Interviewer: The target is the DUF1659 domain-containing protein from Lachnotalea sp. AF33-28, possibly just one domain of it: MKCAGKRRGWGRKMNKNHLIGTKELTYDNAHKMKLEYFLISEDRERTRSLYGIRIRKTVDARQVETETTPALSASRDFVEQMIYKLMVNTVTPITLYEVVDDLIG

The starting nanobody, numbered sequentially along its chain, is: QVQLQESGGGLVQPGGSLRLSCAASGSDFSKYIFGWYRQPPGKQREWVATINGDGDTVYADSVKGRFAISRDNAKNTVYLQMNDLKPEDTAVYYCNAFLGSSNSWGQGTQVTVSS

In silico complex, binder last:
Amino acid sequence: MKCAGKRRGWGRKMNKNHLIGTKELTYDNAHKMKLEYFLISEDRERTRSLYGIRIRKTVDARQVETETTPALSASRDFVEQMIYKLMVNTVTPITLYEVVDDLIG
Amino acid sequence: QVQLQESGGGLVQPGGSLRLSCAASGSDFSKYIFGWYRQPPGKQREWVATINGDGDTVYADSVKGRFAISRDNAKNTVYLQMNDLKPEDTAVYYCNAFLGSSNSWGQGTQVTVSS
């Protein structure tokens, strides 16, 4: 599945935004960057829930960027493991789609 | 492809420390992303910590400041230093190795934190 160029796949009925982890970084000797990594889920009435990823980047306590993948898998464990890899590599909203596409190949 | 063997588990009192080891056999150790997971009694397996090939680390909130993941590329071994242990840390601890689409698990080592 290719994520690049996709903007929508959530927000119909009940989706949930579960914070998995946060990274805080200081750069340029003055600016603070906060990265929040979310598991996004959509509960379906007749089928298994689908899961995706959202990253929210805030610079100096102001919201700047948020990016959300489409649904990636029905496996919560698979998507959560992907999130841990994104976190350890400090993936940001602008690179999210490219990195996810490389991980799922 | 990679085979993982955990060791170092045991019985420890609250407030104590323990170091887990994960010996990896196979090629390309330095390229793998490693993680520690744990399964408490009667619960689902949960993530503890992850380390990449450059040595960057991330931790679950429940262990931040108490646990430290590290790797020794010369010994093909990943470690989990666990300090200030609590009864809720009681679990089977699993080592995990990831490279590309390959995802490998060890057999686990038991850690019990009890008075």

Designer: Every structure here, and every gain, loss or lack of change, is computed rather than measured.

Interviewer: Is a candidate with T50A, I51F and D56Y likely to gain or lose affinity?

Designer: Likely to lose a great deal. In the binder's CDR2, Thr50 rests against target Val88, which Ile51 and Asp56 only graze. Alanine may leave a gap and the aromatic rings may crowd the loop, but the candidate has no reliable predicted placement to check that against.

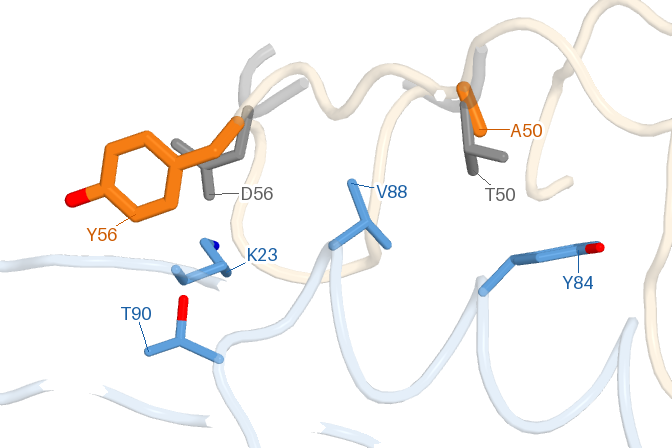
D56Y and T50A overlaid on the earlier pose near target Val88 and Tyr84, with old side chains gray, new ones orange and target residues blue. These views use one predicted model apiece and draw its polar contacts as dashes; only those that persist from model to model count as bonds in the text.

Interviewer: What is your best estimate for I51P, N52R and F98I?

Designer: They weaken binding sharply, by this estimate. Binder Asn52 hydrogen-bonds to target Asn89 and the Val88 backbone, while Phe98 in CDR3 lies against target Lys85 and Leu103. Arginine is much longer than asparagine, isoleucine lacks the ring, and proline could distort the backbone. With no dependable pose, I cannot separate their effects.

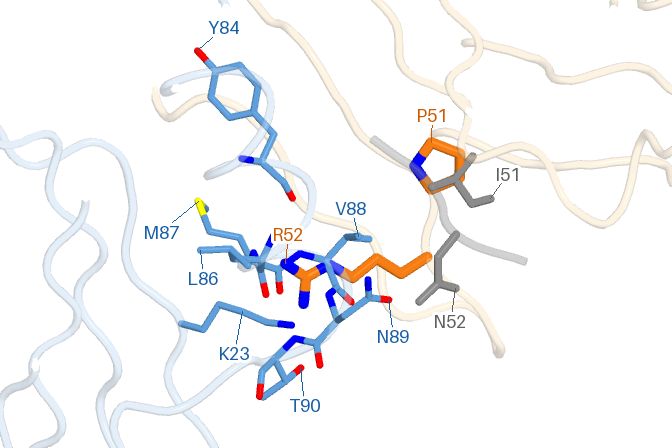
N52R and I51P overlaid on the earlier pose near target Met87, Val88 and Asn89.

Interviewer: What do S30G, V58I and S101G do to affinity?

Designer: They raise predicted affinity, and all three carry forward. Binder Val58 touches target Lys23, Met87 and Val88; the larger isoleucine trades Lys23 for Tyr84, plausibly suiting this hydrophobic patch. In CDR3, Ser101 has no stable contact, whereas Gly101 forms a hydrogen bond with target Leu103, backbone to backbone. Binder Trp105 also gains contact with target Gln81. Position 30 in CDR1 makes no lasting contact either way. No single substitution can claim the credit.

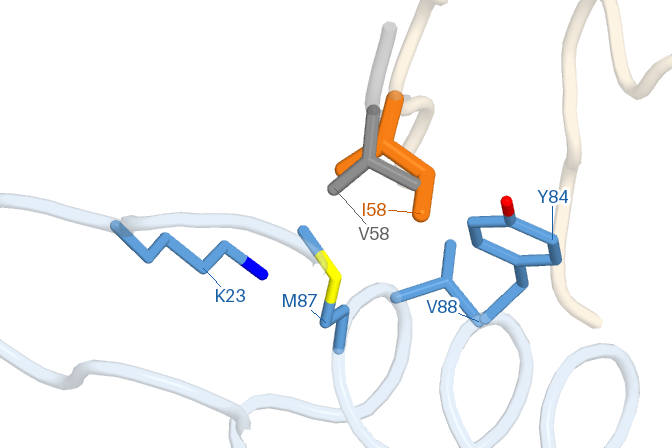
V58I beside target Lys23, Tyr84, Met87 and Val88.

Interviewer: Would adding T57W, G101L and N103W gain or lose affinity?

Designer: A large loss is likely against the best design so far. Binder Thr57 skims target Val88, Gly101 bonds to the target backbone, and Asn103 hydrogen-bonds to target Gln81. Bulky replacements could obstruct those close polar contacts, although the model cannot place this candidate with confidence.

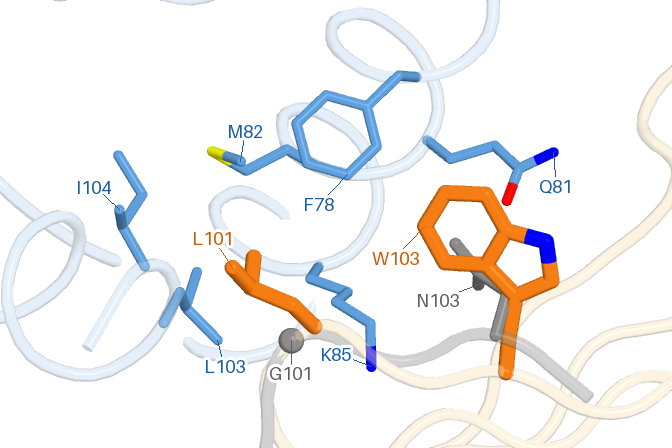
G101L and N103W near target Phe78, Gln81 and Leu103.

Interviewer: Do I33L, G100Q and G101A strengthen, weaken or preserve binding?

Designer: They weaken it greatly, by this estimate. Ile33 in CDR1 leans on target Lys85, and binder Gly100 brushes target Leu103 and Ile104, next to Gly101's backbone bond. Replacing both glycines may restrict the turn CDR3 needs, but no trustworthy pose emerges, and the leucine could matter too.

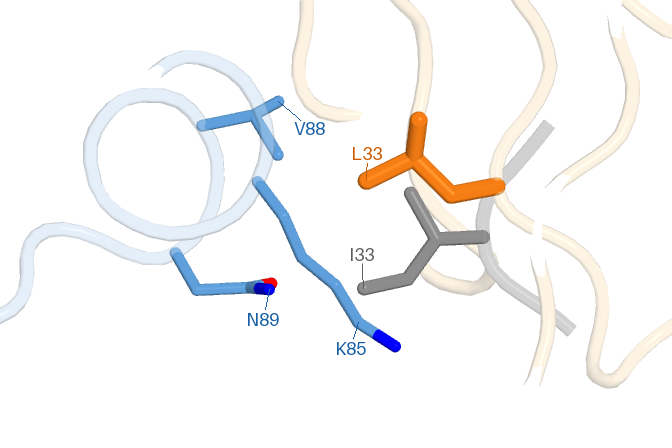
I33L near target Lys85, Val88 and Asn89.

Interviewer: What happens to affinity with I33Q, N52S and T57S?

Designer: Predicted affinity falls steeply. Glutamine puts a polar group where binder Ile33 meets target Lys85, and serine may be too short for Asn52's hydrogen bonds. Thr57 has only marginal contact to lose. These are inferences, since the new binding arrangement is uncertain.

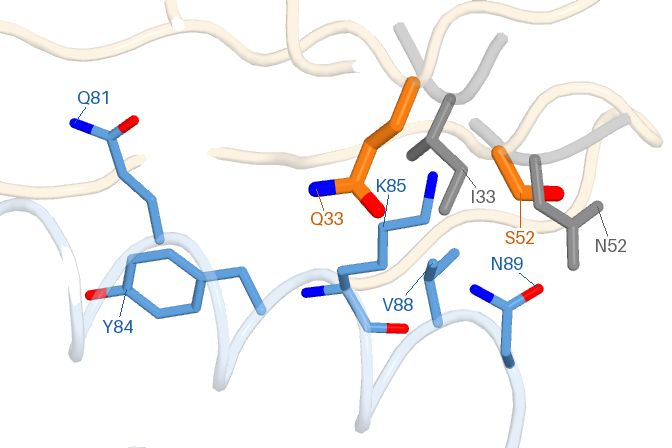
I33Q and N52S near target Lys85, Val88 and Asn89.

Interviewer: Is N52M alone likely to gain or lose affinity?

Designer: Likely to lose heavily, and here the substitution is isolated. Methionine can offer hydrophobic contact, but it lacks the amide with which binder Asn52 bonds to target Asn89 and the Val88 backbone. No convincing pose remains, suggesting that this spot needs a compact hydrogen-bonding side chain.

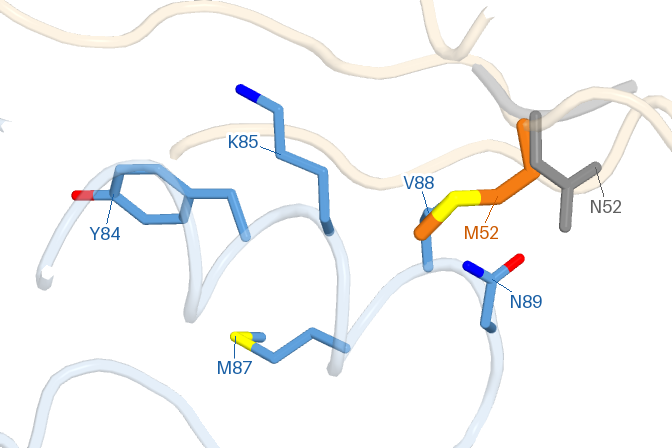
N52M overlaid on the earlier pose near target Val88 and Asn89.

Interviewer: How would you estimate I33M, T50S and G101E?

Designer: Binding weakens substantially, by this estimate. Binder Met33 keeps target Lys85 and adds Tyr84, but Ser50, lacking threonine's methyl group, only grazes Val88 and Tyr84. Glu101 gives up the backbone bond for faint contact with target Phe78, Leu103 and Ile104.

Elsewhere, binder Phe98 shifts from target Leu103 toward Phe78 and Gln81, Asn52 loses its bond to Val88, and Trp105 leaves Gln81. The new contacts apparently cannot make up for those lost.

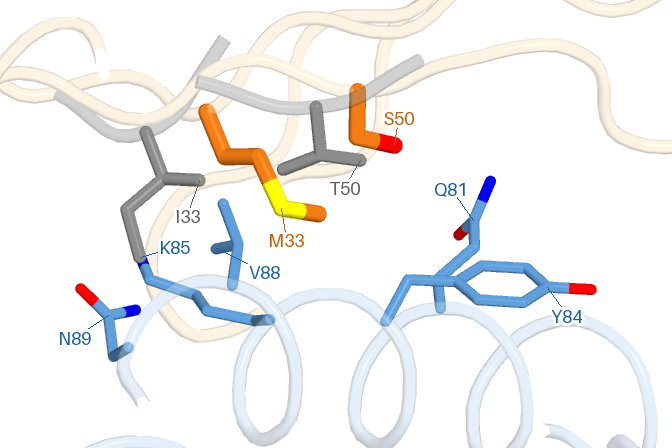
I33M and T50S near target Tyr84, Lys85 and Val88.

Interviewer: What do D56N, I58T and G101R do to affinity?

Designer: They reduce it severely in the prediction, leaving the pose unresolved. Threonine at binder position 58 brings a hydroxyl to the hydrophobic patch of target Tyr84, Met87 and Val88, while arginine may disturb Gly101's backbone bond. Asp56, at the edge of target Val88, has little contact to lose.

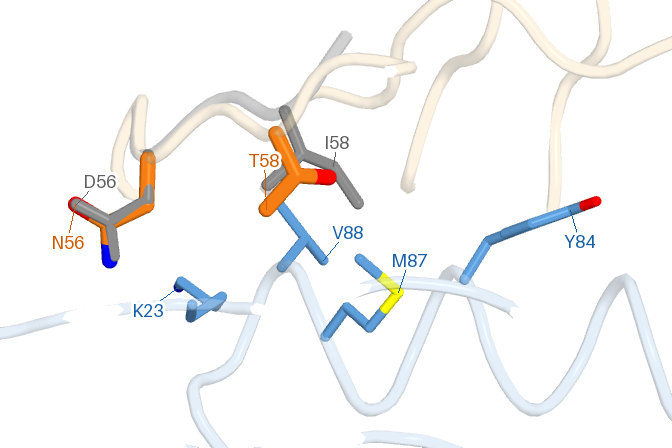
I58T and D56N near target Tyr84, Met87 and Val88.

Interviewer: Would you expect F98W to gain or lose affinity?

Designer: I expect a gain, and it carries forward. Binder Phe98 contacts target Lys85 and Leu103. Tryptophan spreads across Phe78, Gln81, Met82 and Lys85, and hydrogen-bonds to the Leu103 backbone. Its larger ring system probably fills the space between these helical residues better, and it has an NH donor that phenylalanine lacks. The improvement belongs to this substitution alone.

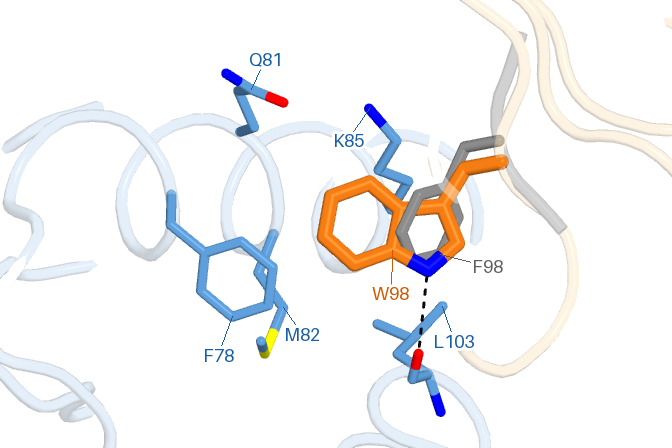
F98W among target Phe78, Gln81, Met82, Lys85 and Leu103.

Interviewer: Do T57S, S102V and N103S strengthen, weaken or preserve binding?

Designer: They strengthen it, by this estimate, giving a new best design so far. Binder Ser57 still skims target Val88, position 102 has no stable contact before or after, and Ser103 keeps the hydrogen bond to target Gln81. Binder Tyr37 and Trp105 actually lose contact with Gln81, so the contacts do not explain the gain.

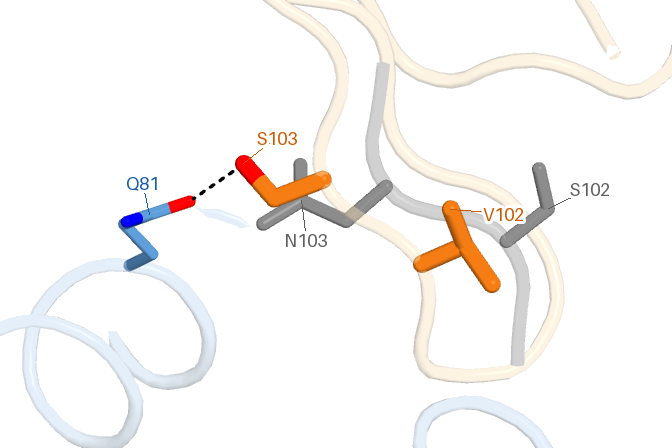
N103S and S102V near target Gln81.

Interviewer: What is the effect on affinity of S57L, G100N and G101N?

Designer: A large predicted reduction. Binder Leu57 touches target Val88 no more than serine does. Gly100 brushes the target's end, from Asp102 to Gly105, but Asn100 grazes only Leu103. Asn101 rests against target Ile104 and loses the backbone bond to Leu103. Side chains here may stop the two backbones from approaching closely.

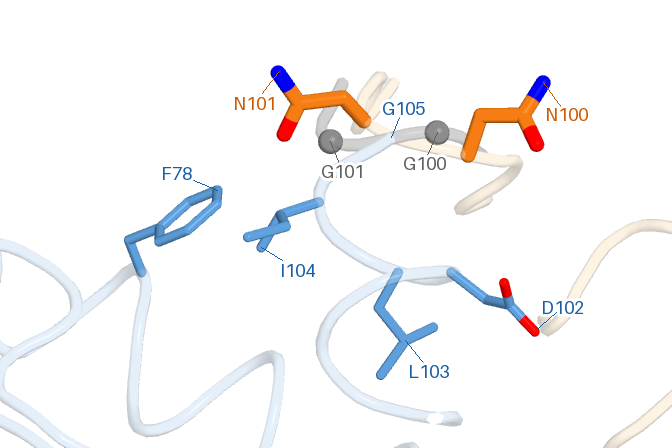
G101N and G100N near target Asp102, Leu103, Ile104 and Gly105.

Interviewer: Are N52W, S57I and W98Q likely to gain or lose affinity?

Designer: Likely to lose a lot, with no credible placement. Glutamine cannot cover the broad surface that binder Trp98 occupies around target Phe78 and Met82. Tryptophan at 52 replaces the amide bonded to target Asn89, and isoleucine enlarges a peripheral residue. I suspect the first two, without being able to isolate either.

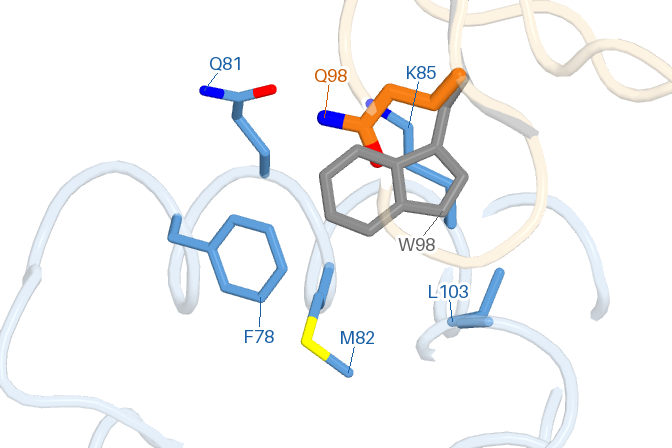
W98Q overlaid on the earlier pose among target Phe78, Gln81, Met82, Lys85 and Leu103.

Interviewer: What is your estimate for I33V, T50F and N52W?

Designer: Much weaker binding, by this estimate. Valine shortens the binder side chain that meets target Lys85. Thr50 and Asn52 already sit against target Val88, so large rings may have no room there. The modelled complex is too uncertain to confirm a clash.

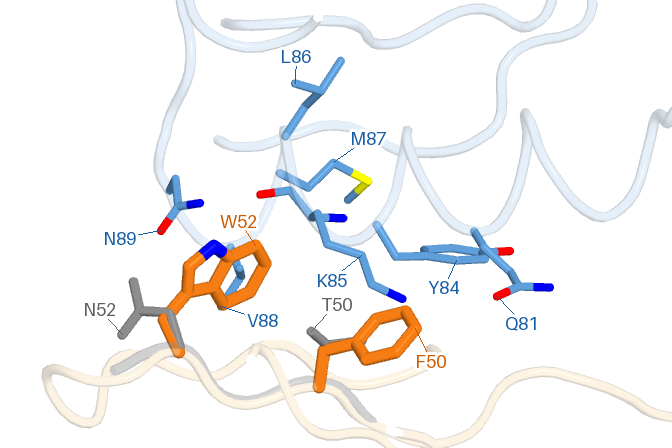
N52W and T50F overlaid on the earlier pose near target Tyr84, Val88 and Asn89.

Interviewer: What do I33Q, S57E and I58P do to affinity?

Designer: They lower predicted affinity drastically, and no pose is well supported. Binder Ile33 loses its hydrophobic character beside target Lys85, and glutamate brings charge near target Val88. Proline may both bend the backbone and forfeit Ile58's fit against target Tyr84, Met87 and Val88.

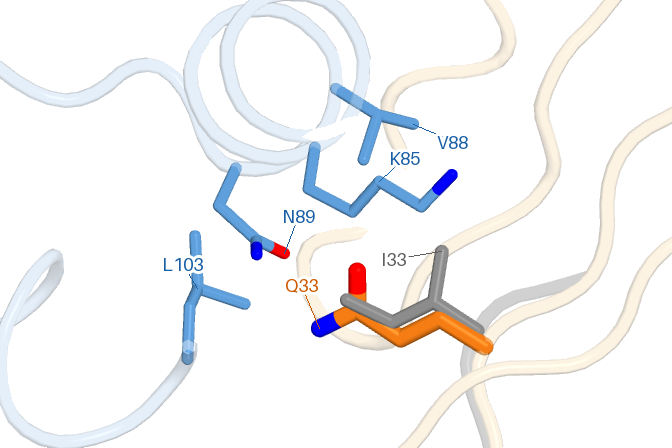
I33Q overlaid on the earlier pose near target Lys85 and Val88.

Interviewer: Would N96G, G100E and S103T gain or lose affinity?

Designer: A major loss is likely. Glycine removes the side chain of binder Asn96, which hydrogen-bonds to target Lys85. Glutamate at 100 could be repelled by target Asp102. Threonine keeps Ser103's hydroxyl but adds a branch beside target Gln81. Lacking a reliable pose, I cannot say which matters most.

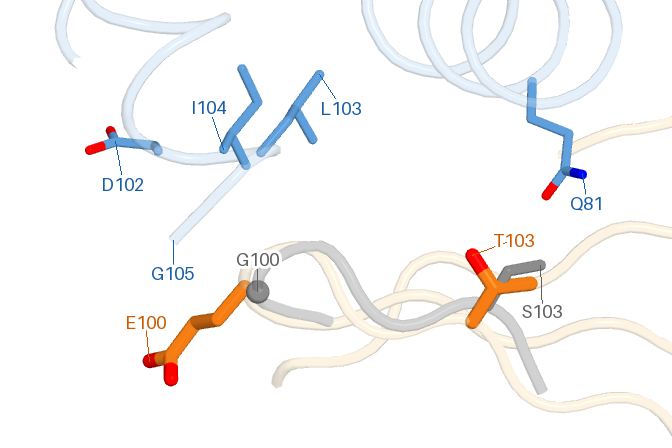
G100E and S103T near target Gln81, Asp102 and Leu103.

Interviewer: Do S57T, I58V and G101K strengthen, weaken or preserve binding?

Designer: They weaken it greatly, by this estimate. Binder Thr57 still skims target Val88, and Val58 trades target Tyr84 back for Lys23. Lys101 reaches target Gly105 but loses the backbone bond to Leu103.

Binder Tyr37 gains contact with target Tyr84, and Asn52 recovers its bond to the Val88 backbone. However, Asn96 loses its bond to target Lys85, and Trp98 loses both Phe78 and its bond to Leu103. CDR3 appears to be pushed out of its fit.

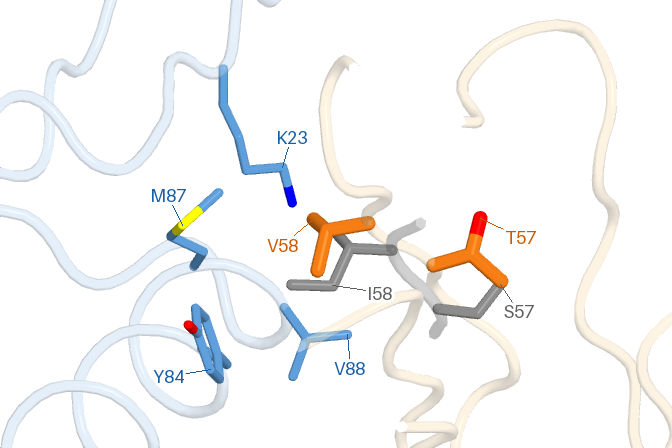
I58V and S57T near target Lys23, Tyr84, Met87 and Val88.

Interviewer: Which design comes out best overall?

Designer: The one combining S30G, T57S, V58I, F98W, S101G, S102V and N103S. It is predicted to bind far better than the start, with a confidently modelled interface: QVQLQESGGGLVQPGGSLRLSCAASGSDFGKYIFGWYRQPPGKQREWVATINGDGDSIYADSVKGRFAISRDNAKNTVYLQMNDLKPEDTAVYYCNAWLGGVSSWGQGTQVTVSS

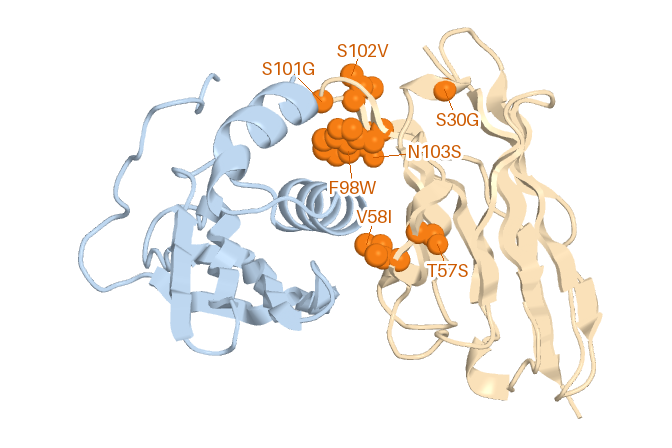
The final complex, with the target pale blue, the binder pale orange and side chains that differ from the start as orange spheres.

Interviewer: What does this target want from a binder?

Designer: The predictions favor tryptophan at binder position 98, covering target Phe78, Gln81, Met82 and Lys85 while bonding to the Leu103 backbone. They also favor asparagine at 52, against target Val88 and bonded to Asn89. Those two have support from single substitutions.

Evidence from combined substitutions favors glycines at 100 and 101, letting CDR3 approach the target backbone, isoleucine at 58 against target Tyr84, Met87 and Val88, threonine at 50 against Val88, and isoleucine at 33 against Lys85. Small polar side chains complete the fit, with binder Asn96 bonding to target Lys85 and Ser103 to Gln81. In the framework, Trp47 lies against target Tyr84 and Arg45 forms a salt bridge with target Asp77, though neither is varied.

The predictions argue against replacing binder Asn52 or the CDR3 glycines, shrinking residue 98, making 33 or 58 polar, or putting prolines or large rings into CDR2.